# Designing a minibinder for an iron-sulfur cluster assembly accessory protein

The binder covered a surface made of a helix, several strands and an adjoining loop, where charged side chains lay beside hydrophobic ones. That surface belongs to an iron-sulfur cluster assembly accessory protein from Cyanophyceae, possibly to one domain of it. All structures and binding effects here were computed, and none was measured.

Target sequence: MIQITPTAAQEIKRIQRSRNVPDSFLRLSIAKGGCLDFIYQFSLEMEPQEGDRQYSSRNIKILVDPSDETSLADLNLDFSEDLMGGGFRFSNPIATKICNCGQSFQTSP

The 91-residue starting binder, which served as the first lead: SLARYREYLRVLREMRELFKKLGIEASEEKKEEIARDIVEEQERLGIDPSDKREYGKFIFRVILKHLGEEGRKKIEEYWRHLERNYYPLEN

Here is the predicted structure of the unmutated complex.
């Protein structure tokens, strides 16, 4: 199950309000790249696309492309404040290593 | 002033957490030096911490000046991440 922590949900809602898009969806995806094998990507979108899988956590509506569904099934999205503006952190049980910024990961043993 | 000292303490605390998060090695004396520079420049330039993107950019630039090659690479990588992923959400 995809989980958004309370701090991450609060920050996403703050951003949604700031951009005047309170009903927007959070798209989560995986691409190859980054400092390790894979990088998480996310953005705010106003409408689902055809075929999207929809989830919800702490009143955050989430979109996932079917091709990423298995890989993101147990994703945890957190947010930690820091001096440079704060960053979202991704945690995934399939990841064997995560880069320091929490954006890139690998699954190889 | 008391306000400046309180801001220095806040900046220092948050910088310790940031450096730990990013794996940046620096002595406590270096961190204190950076925190002083941040607060002094913040006041001199009128930088508003509530403007998150501009404040984050300001912080990045000050820290970058103080780090050696490895630390600079790590802080630059993090700033690039924020520019690509976090700050576009804000817009």
């Amino acid at each position: 199950m995809i989980q958004i922590t309370p701090t991450a949900a609060q920050e996403i809602k703050r951003i949604q309000r700031s951009r005047n898009v309170p009903d927007s969806f959070l798209r989560l995806s995986i691409a190859k790249g980054g400092c390790l094998d894979f990088i998480y990507q996310f953005s705010l979108e106003m409408e689902p696309q055809e075929g999207d899988r929809q989830y919800s956590s702490r009143n955050i509506k989430i979109l996932v492309d079917p091709s990423d569904e298995t890989s993101l099934a147990d994703l945890n999205l957190d947010f930690s404040e820091d001096l440079m503006g704060g960053g979202f952190r991704f945690s995934n049980p399939i990841a064997t290593k995560i880069c320091n910024c929490g954006q890139s990961f690998q699954t190889s043993p | 002033s008391l306000a400046r000292y309180r801001e220095y303490l806040r900046v220092l605390r948050e910088m310790r957490e940031l450096f730990k998060k990013l794996g940046i090695e620096a002595s406590e004396e270096k961190k204190e030096e950076i925190a002083r520079d941040i607060v002094e420049e913040q006041e001199r330039l009128g930088i508003d911490p509530s403007d998150k993107r501009e404040y984050g950019k300001f912080i990045f630039r000050v820290i970058l000046k103080h780090l050696g090659e490895e630390g600079r690479k790590k802080i630059e990588e993090y700033w690039r991440h924020l520019e690509r992923n976090y700050y576009p959400l804000e817009n």

Substitutions were always in the binder, and residues belong to the binder unless assigned to the target.

## p.Glu32Arg/p.Gly68Pro/p.Glu90Gln

Glu32 and Gly68 had no steady target contacts. Glu90, in helix 4, formed a salt bridge with target Arg14 but lay near the like-charged target Glu11. The combination was predicted to be neutral. Gln90 hydrogen-bonded to target Arg14, perhaps giving up attraction and repulsion in similar measure.

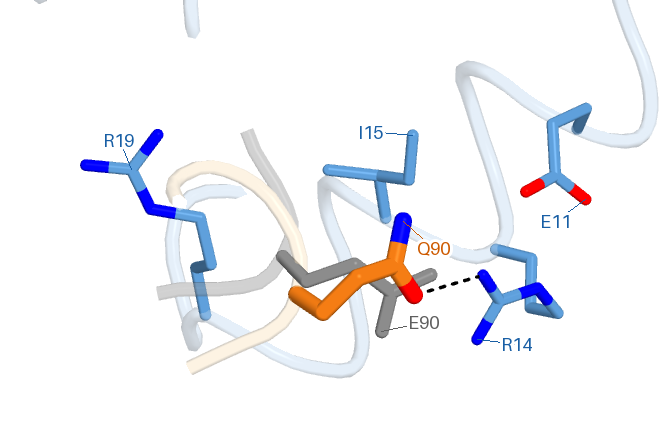
Position 90 in p.Glu90Gln, old side chain gray and new orange, with target Glu11, Arg14, Ile15 and Arg19 in blue. Dashes in these pictures mark polar contacts in a single prediction; some don't hold up in repeat predictions, and the text doesn't count them.

## p.Lys21Glu/p.Trp79Asp

In helix 1, Lys21 paired with target Asp82 near target Arg89, while Trp79 in helix 4 rested against target Met84. Predicted affinity hardly moved. Glu21 switched its salt bridge to target Arg89, and Asp79 only grazed the methionine, suggesting that the tryptophan was dispensable.

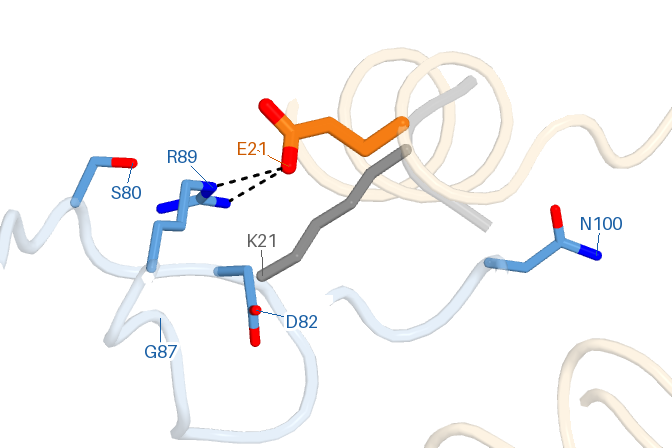
The p.Lys21Glu site with target Asp82 and Arg89.

## p.Gly56Ala/p.Ile75Leu

Gly56 in helix 3 brushed target Met84, and Ile75 in helix 4 packed against it. The design was expected to bind about as well as the current lead. Both new side chains contacted that methionine, which may already have been adequately enclosed.

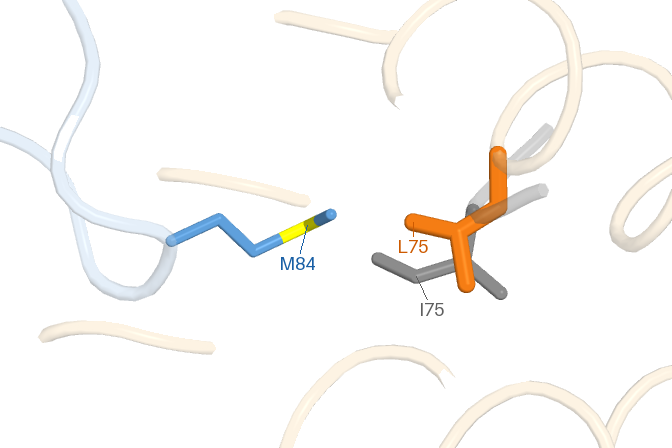
Target Met84 beside p.Ile75Leu.

## p.Ile75His/p.Pro88Ala

Ile75 contacted target Met84, while Pro88 in helix 4 scarcely reached target Arg19. These substitutions were predicted to be neutral. His75 kept the methionine contact, suggesting tolerance of some polarity there, and Ala88 had no steady partner.

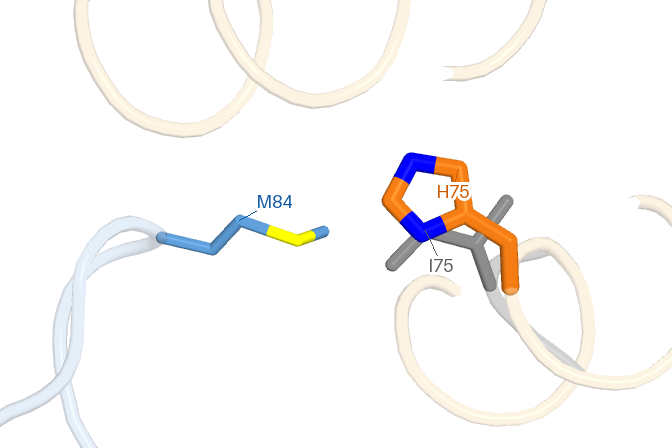
The p.Ile75His site with target Met84.

## p.Leu18Arg/p.Phe60Tyr/p.Leu89Pro

Leu18 in helix 1 touched target Asp82 and Met84, and Phe60 in helix 3 also met that methionine. Leu89 in helix 4 lay against target Ile15, Phe42 and Ser43, its backbone hydrogen-bonded to target Arg19. Predicted affinity decreased sharply. No reliable pose emerged, so the cause was uncertain; a buried charge or a helix-distorting proline could have contributed.

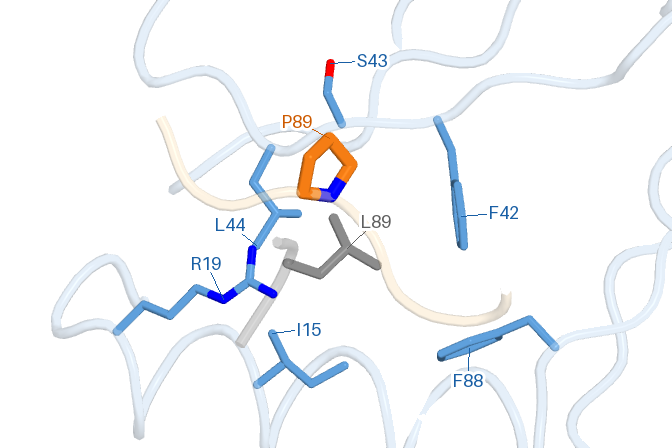
The p.Leu89Pro site with target Ile15, Phe42 and Ser43.

## p.Glu14Arg/p.Glu90Gln

Glu14 in helix 1 leaned on target Leu83, and Glu90 sat between target Glu11 and Arg14. The design was expected to be a stronger binder and became the current lead. The binder's Arg14 kept the leucine contact, while Gln90 hydrogen-bonded to target Arg14 and touched target Ile15. Since Gln90 had appeared in a neutral design, a positive charge near the acidic target loop was a plausible, though unisolated, cause.

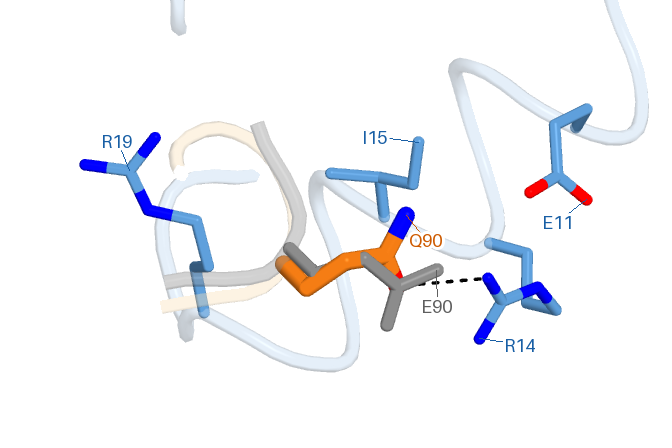
The p.Glu90Gln site with target Glu11, Arg14 and Ile15.

## p.Leu18Val/p.Glu77Lys

Leu18 contacted target Asp82 and Met84. In the current lead, Glu77 in helix 4 touched target Cys35 and hydrogen-bonded to its backbone. The pair was computed to be strongly unfavorable. The pose was too uncertain to interpret, although valine is shorter than leucine and less suited to helices.

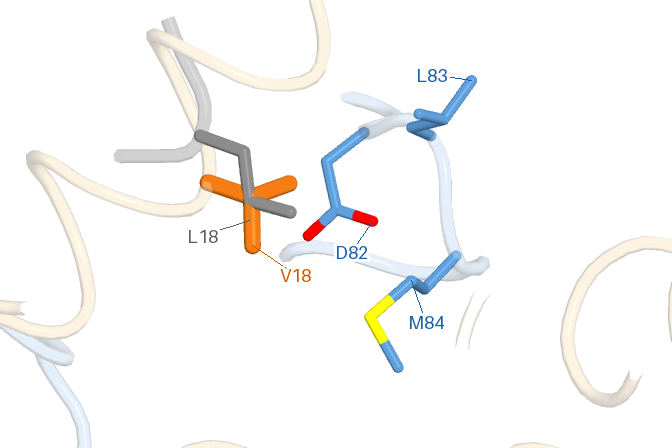
Target Asp82, Leu83 and Met84 around p.Leu18Val.

## p.Glu77Arg/p.Leu82Tyr/p.Tyr86Leu

Along helix 4, Glu77 contacted target Cys35 and Leu82 met target Met84. Tyr86 covered target Gly85, Gly86 and Phe88, hydrogen-bonding to target Glu11 and the target Gly85 backbone. This design was predicted to bind far worse. Without a dependable pose, crowding at 82 and lost hydrogen bonds at 86 remained conjectures.

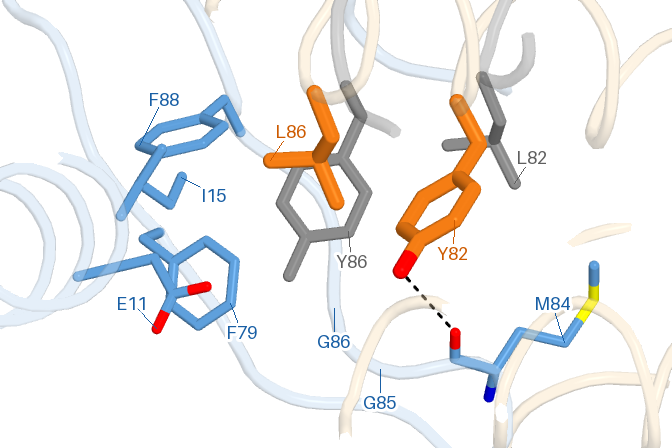
The p.Leu82Tyr and p.Tyr86Leu sites with target Glu11, Met84, Gly85 and Phe88.

## p.Asn85Gln/p.Pro88Ala

Asn85 in helix 4 barely reached target Gln41 and Phe42, and Pro88 grazed target Arg19. Predicted affinity increased greatly, and both substitutions entered the current lead. Gln85 packed against target Phe42 and Phe88 and hydrogen-bonded to the latter's backbone. Ala88 met target Phe42, and Leu89 gained target Phe88. Glutamine's extra reach, perhaps helped by removing proline from the helix, apparently outweighed lost hydrogen bonds from Glu77 and Tyr86.

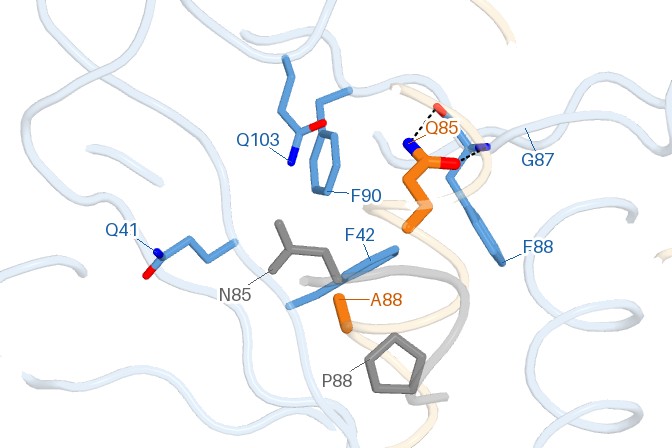
The p.Asn85Gln and p.Pro88Ala sites with target Phe42 and Phe88.

## p.Lys52Arg/p.Phe60His

Lys52 in helix 3 lay near the like-charged target Arg14, and Phe60 contacted target Met84. The pair was predicted to be deleterious. Arg52 gained a salt bridge to target Glu11 and packing against target Phe79 and Glu81, while His60 still touched the methionine. Elsewhere, Ile59 lost target Met84 and the binder's Arg14 stopped packing against target Asp82, so a looser grip on the loop may explain the result.

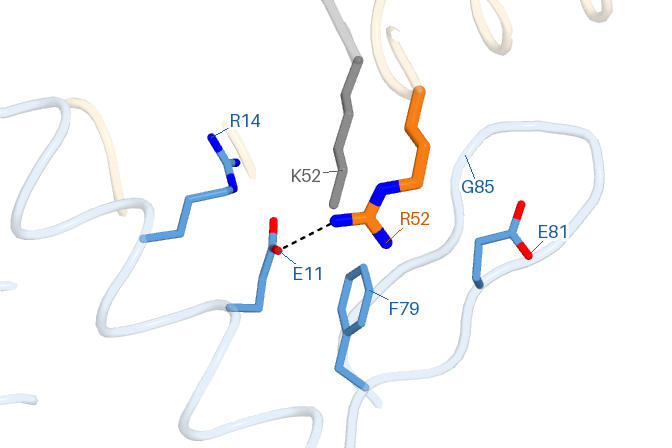
The p.Lys52Arg site with target Glu11, Arg14, Phe79 and Glu81.

## p.Lys21Arg/p.Leu89Gln

Lys21 bonded to target Ser80 and Asp82, while Leu89 nestled against target Ile15, Phe42, Ser43 and Phe88. A much weaker binder was expected from this pair. Arg21 kept the salt bridge but pressed against target Arg89. Gln89 retained only its backbone bond to target Arg19, suggesting that the patch favored a nonpolar side chain.

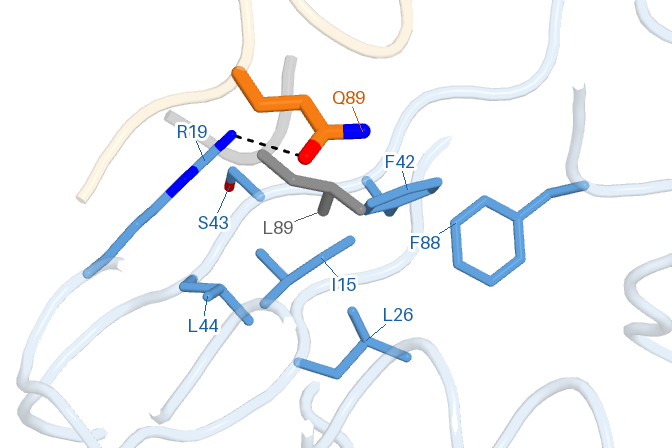
Target Ile15, Arg19, Phe42 and Phe88 around p.Leu89Gln.

## p.Arg14Asn/p.Lys52Trp/p.His81Tyr

The binder's Arg14 touched target Asp82 and Leu83 and hydrogen-bonded to the aspartate's backbone. Lys52 lay near target Arg14, and His81 in helix 4 contacted target Cys101 and Gln103. Predicted affinity decreased. Asn14 kept only the leucine, and Tyr81 traded a hydrogen bond to target Gln103 for one to the target Phe88 backbone. Trp52 reached target Gly85, which apparently did not offset the losses.

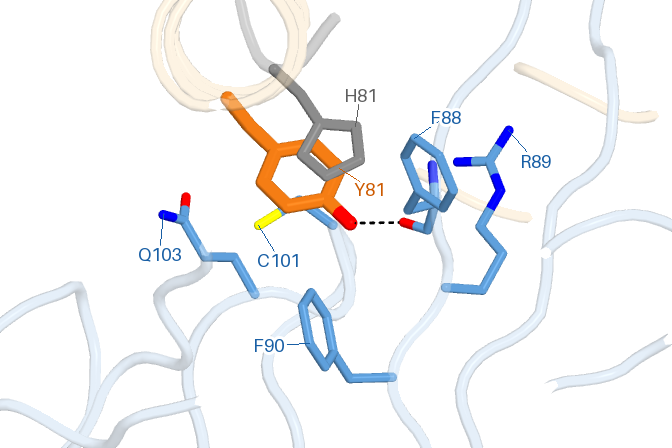
The p.His81Tyr site with target Phe88, Cys101 and Gln103.

## p.Leu18Phe/p.Glu77Pro

Leu18 lay against target Asp82 and Met84, whereas Glu77 no longer had a steady partner. The design was predicted to bind worse. Phe18 added target Leu83, but the binder's Arg14 traded packing against target Asp82 for a salt bridge to target Glu81. These contacts offered no clear explanation; Pro77 may have strained helix 4.

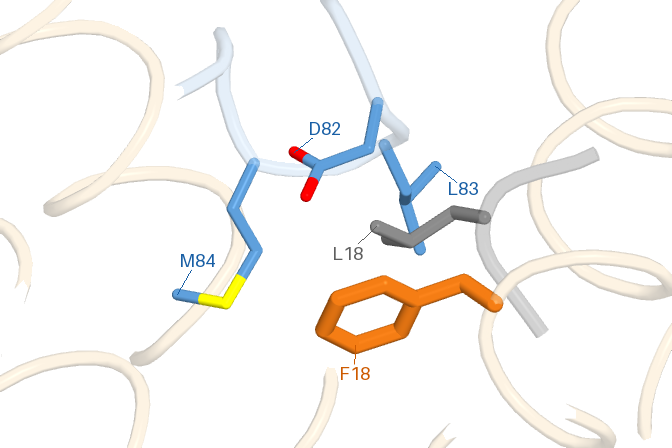
The p.Leu18Phe site with target Asp82, Leu83 and Met84.

## p.Arg14Asn/p.Ala88Gly

The binder's Arg14 engaged target Asp82 and Leu83, and Ala88 touched target Phe42. The substitutions were computed to be unfavorable. Asn14 lost the aspartate, Gly88 had no steady contact, and Gln85 and Leu89 both left target Phe88. The shorter side chains probably loosened both patches.

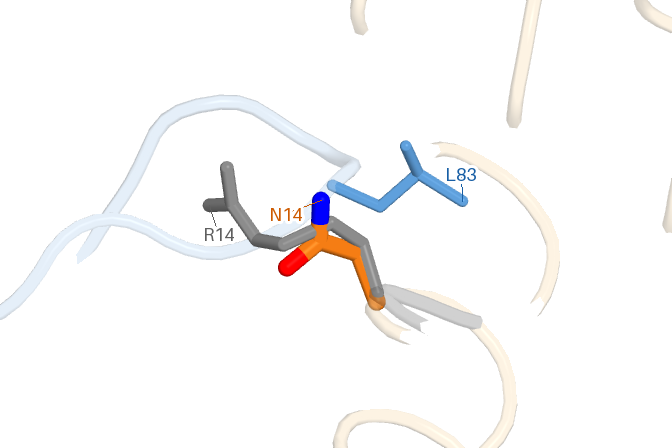
Target Leu83 beside p.Arg14Asn, with the old binder overlaid on the new pose.

## p.Arg14Tyr/p.Gln85Leu/p.Asn91Trp

The binder's Arg14 held target Asp82 and Leu83, Gln85 engaged target Phe42 and Phe88, and the terminal Asn91 skimmed target Arg19 and Leu44. Together, the substitutions were predicted to be highly deleterious. Tyr14 kept only target Leu83, Leu85 only target Phe42, and Trp91 found no steady partner. Losing two hydrogen bonds to the target backbone probably mattered, as may weakened contacts at Ala88 and Leu89.

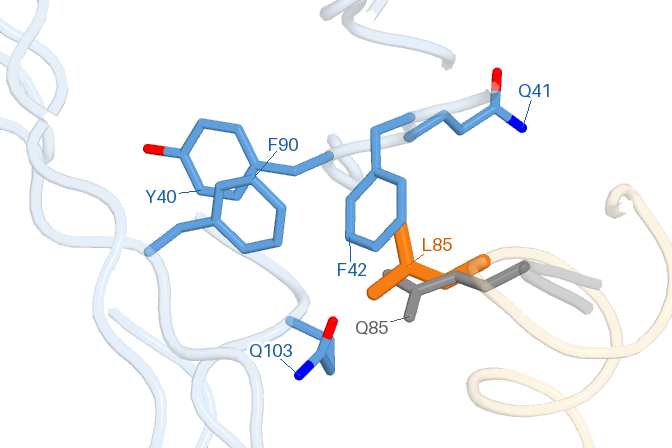
The p.Gln85Leu site with target Phe42, the old binder overlaid on the new pose.

## p.Phe60Pro/p.Gln90Glu

Phe60 contacted target Met84, while Gln90 rested on target Arg19 and bonded to it through the backbone. Predicted affinity was essentially unchanged. Pro60 only brushed the methionine, so the ring seemed nonessential. Glu90 kept the backbone bond, which requires no particular side chain.

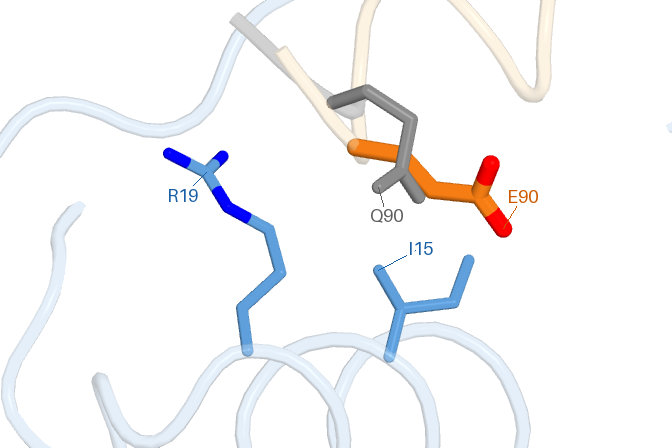
The p.Gln90Glu site with target Ile15 and Arg19.

## p.Lys52Arg/p.Arg61Glu/p.Tyr87Lys

Lys52 sat near target Arg14, while Arg61 in helix 3 and Tyr87 in helix 4 lacked steady contacts. The design was predicted to bind better and became the current lead. Arg52 remained near target Arg14 but formed a salt bridge with target Glu11 and packed against target Phe79 and Gly85. Glu61 and Lys87 stayed clear of the target. Arg52 plausibly helped, but it was never tested alone and had lost ground alongside His60.

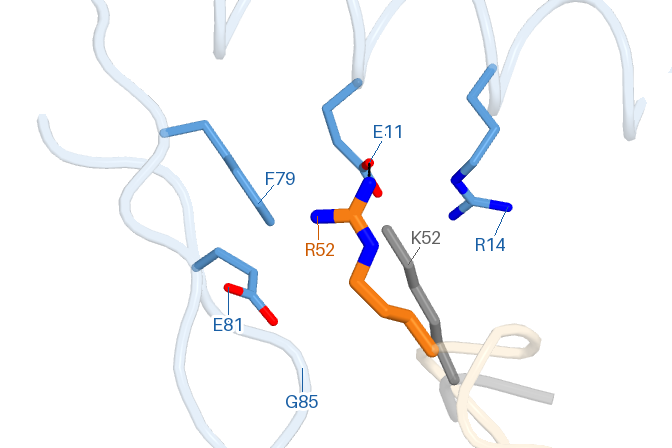
Target Glu11, Arg14, Phe79 and Gly85 around p.Lys52Arg.

## What the predictions favor on this target

The best design carried p.Glu14Arg/p.Lys52Arg/p.Arg61Glu/p.Asn85Gln/p.Tyr87Lys/p.Pro88Ala/p.Glu90Gln. It had a confidently modelled interface and was predicted to bind far better than the starting binder.

Final sequence: SLARYREYLRVLRRMRELFKKLGIEASEEKKEEIARDIVEEQERLGIDPSDRREYGKFIFEVILKHLGEEGRKKIEEYWRHLERQYKALQN

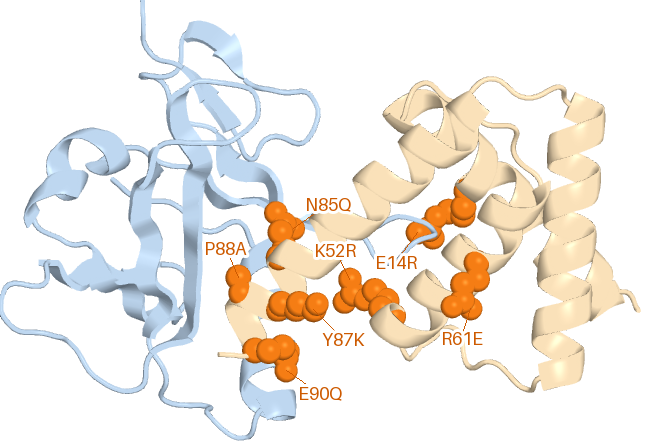
The final complex, with the target pale blue, the binder pale orange and substituted side chains as orange spheres.

The predictions favored a largely hydrophobic enclosure for target Met84, including Leu18, Ile59, Tyr78 and Leu82, with more freedom at 60, 75 and 79. At the target's phenylalanine patch, they favored nonpolar Leu89, small Ala88 and Gln85, whose amide reached the target backbone. Long, positive side chains appeared to suit position 14, beside target Glu81 and Asp82, and position 52, beside target Glu11.

Substitutions came in groups, so individual preferences remain inferences. With that caveat, the predictions argued against replacing Leu18 or the binder's Arg14, putting a polar residue or proline at 89, trimming Ala88 to glycine, or trading Gln85's hydrogen bond for hydrophobic packing alone.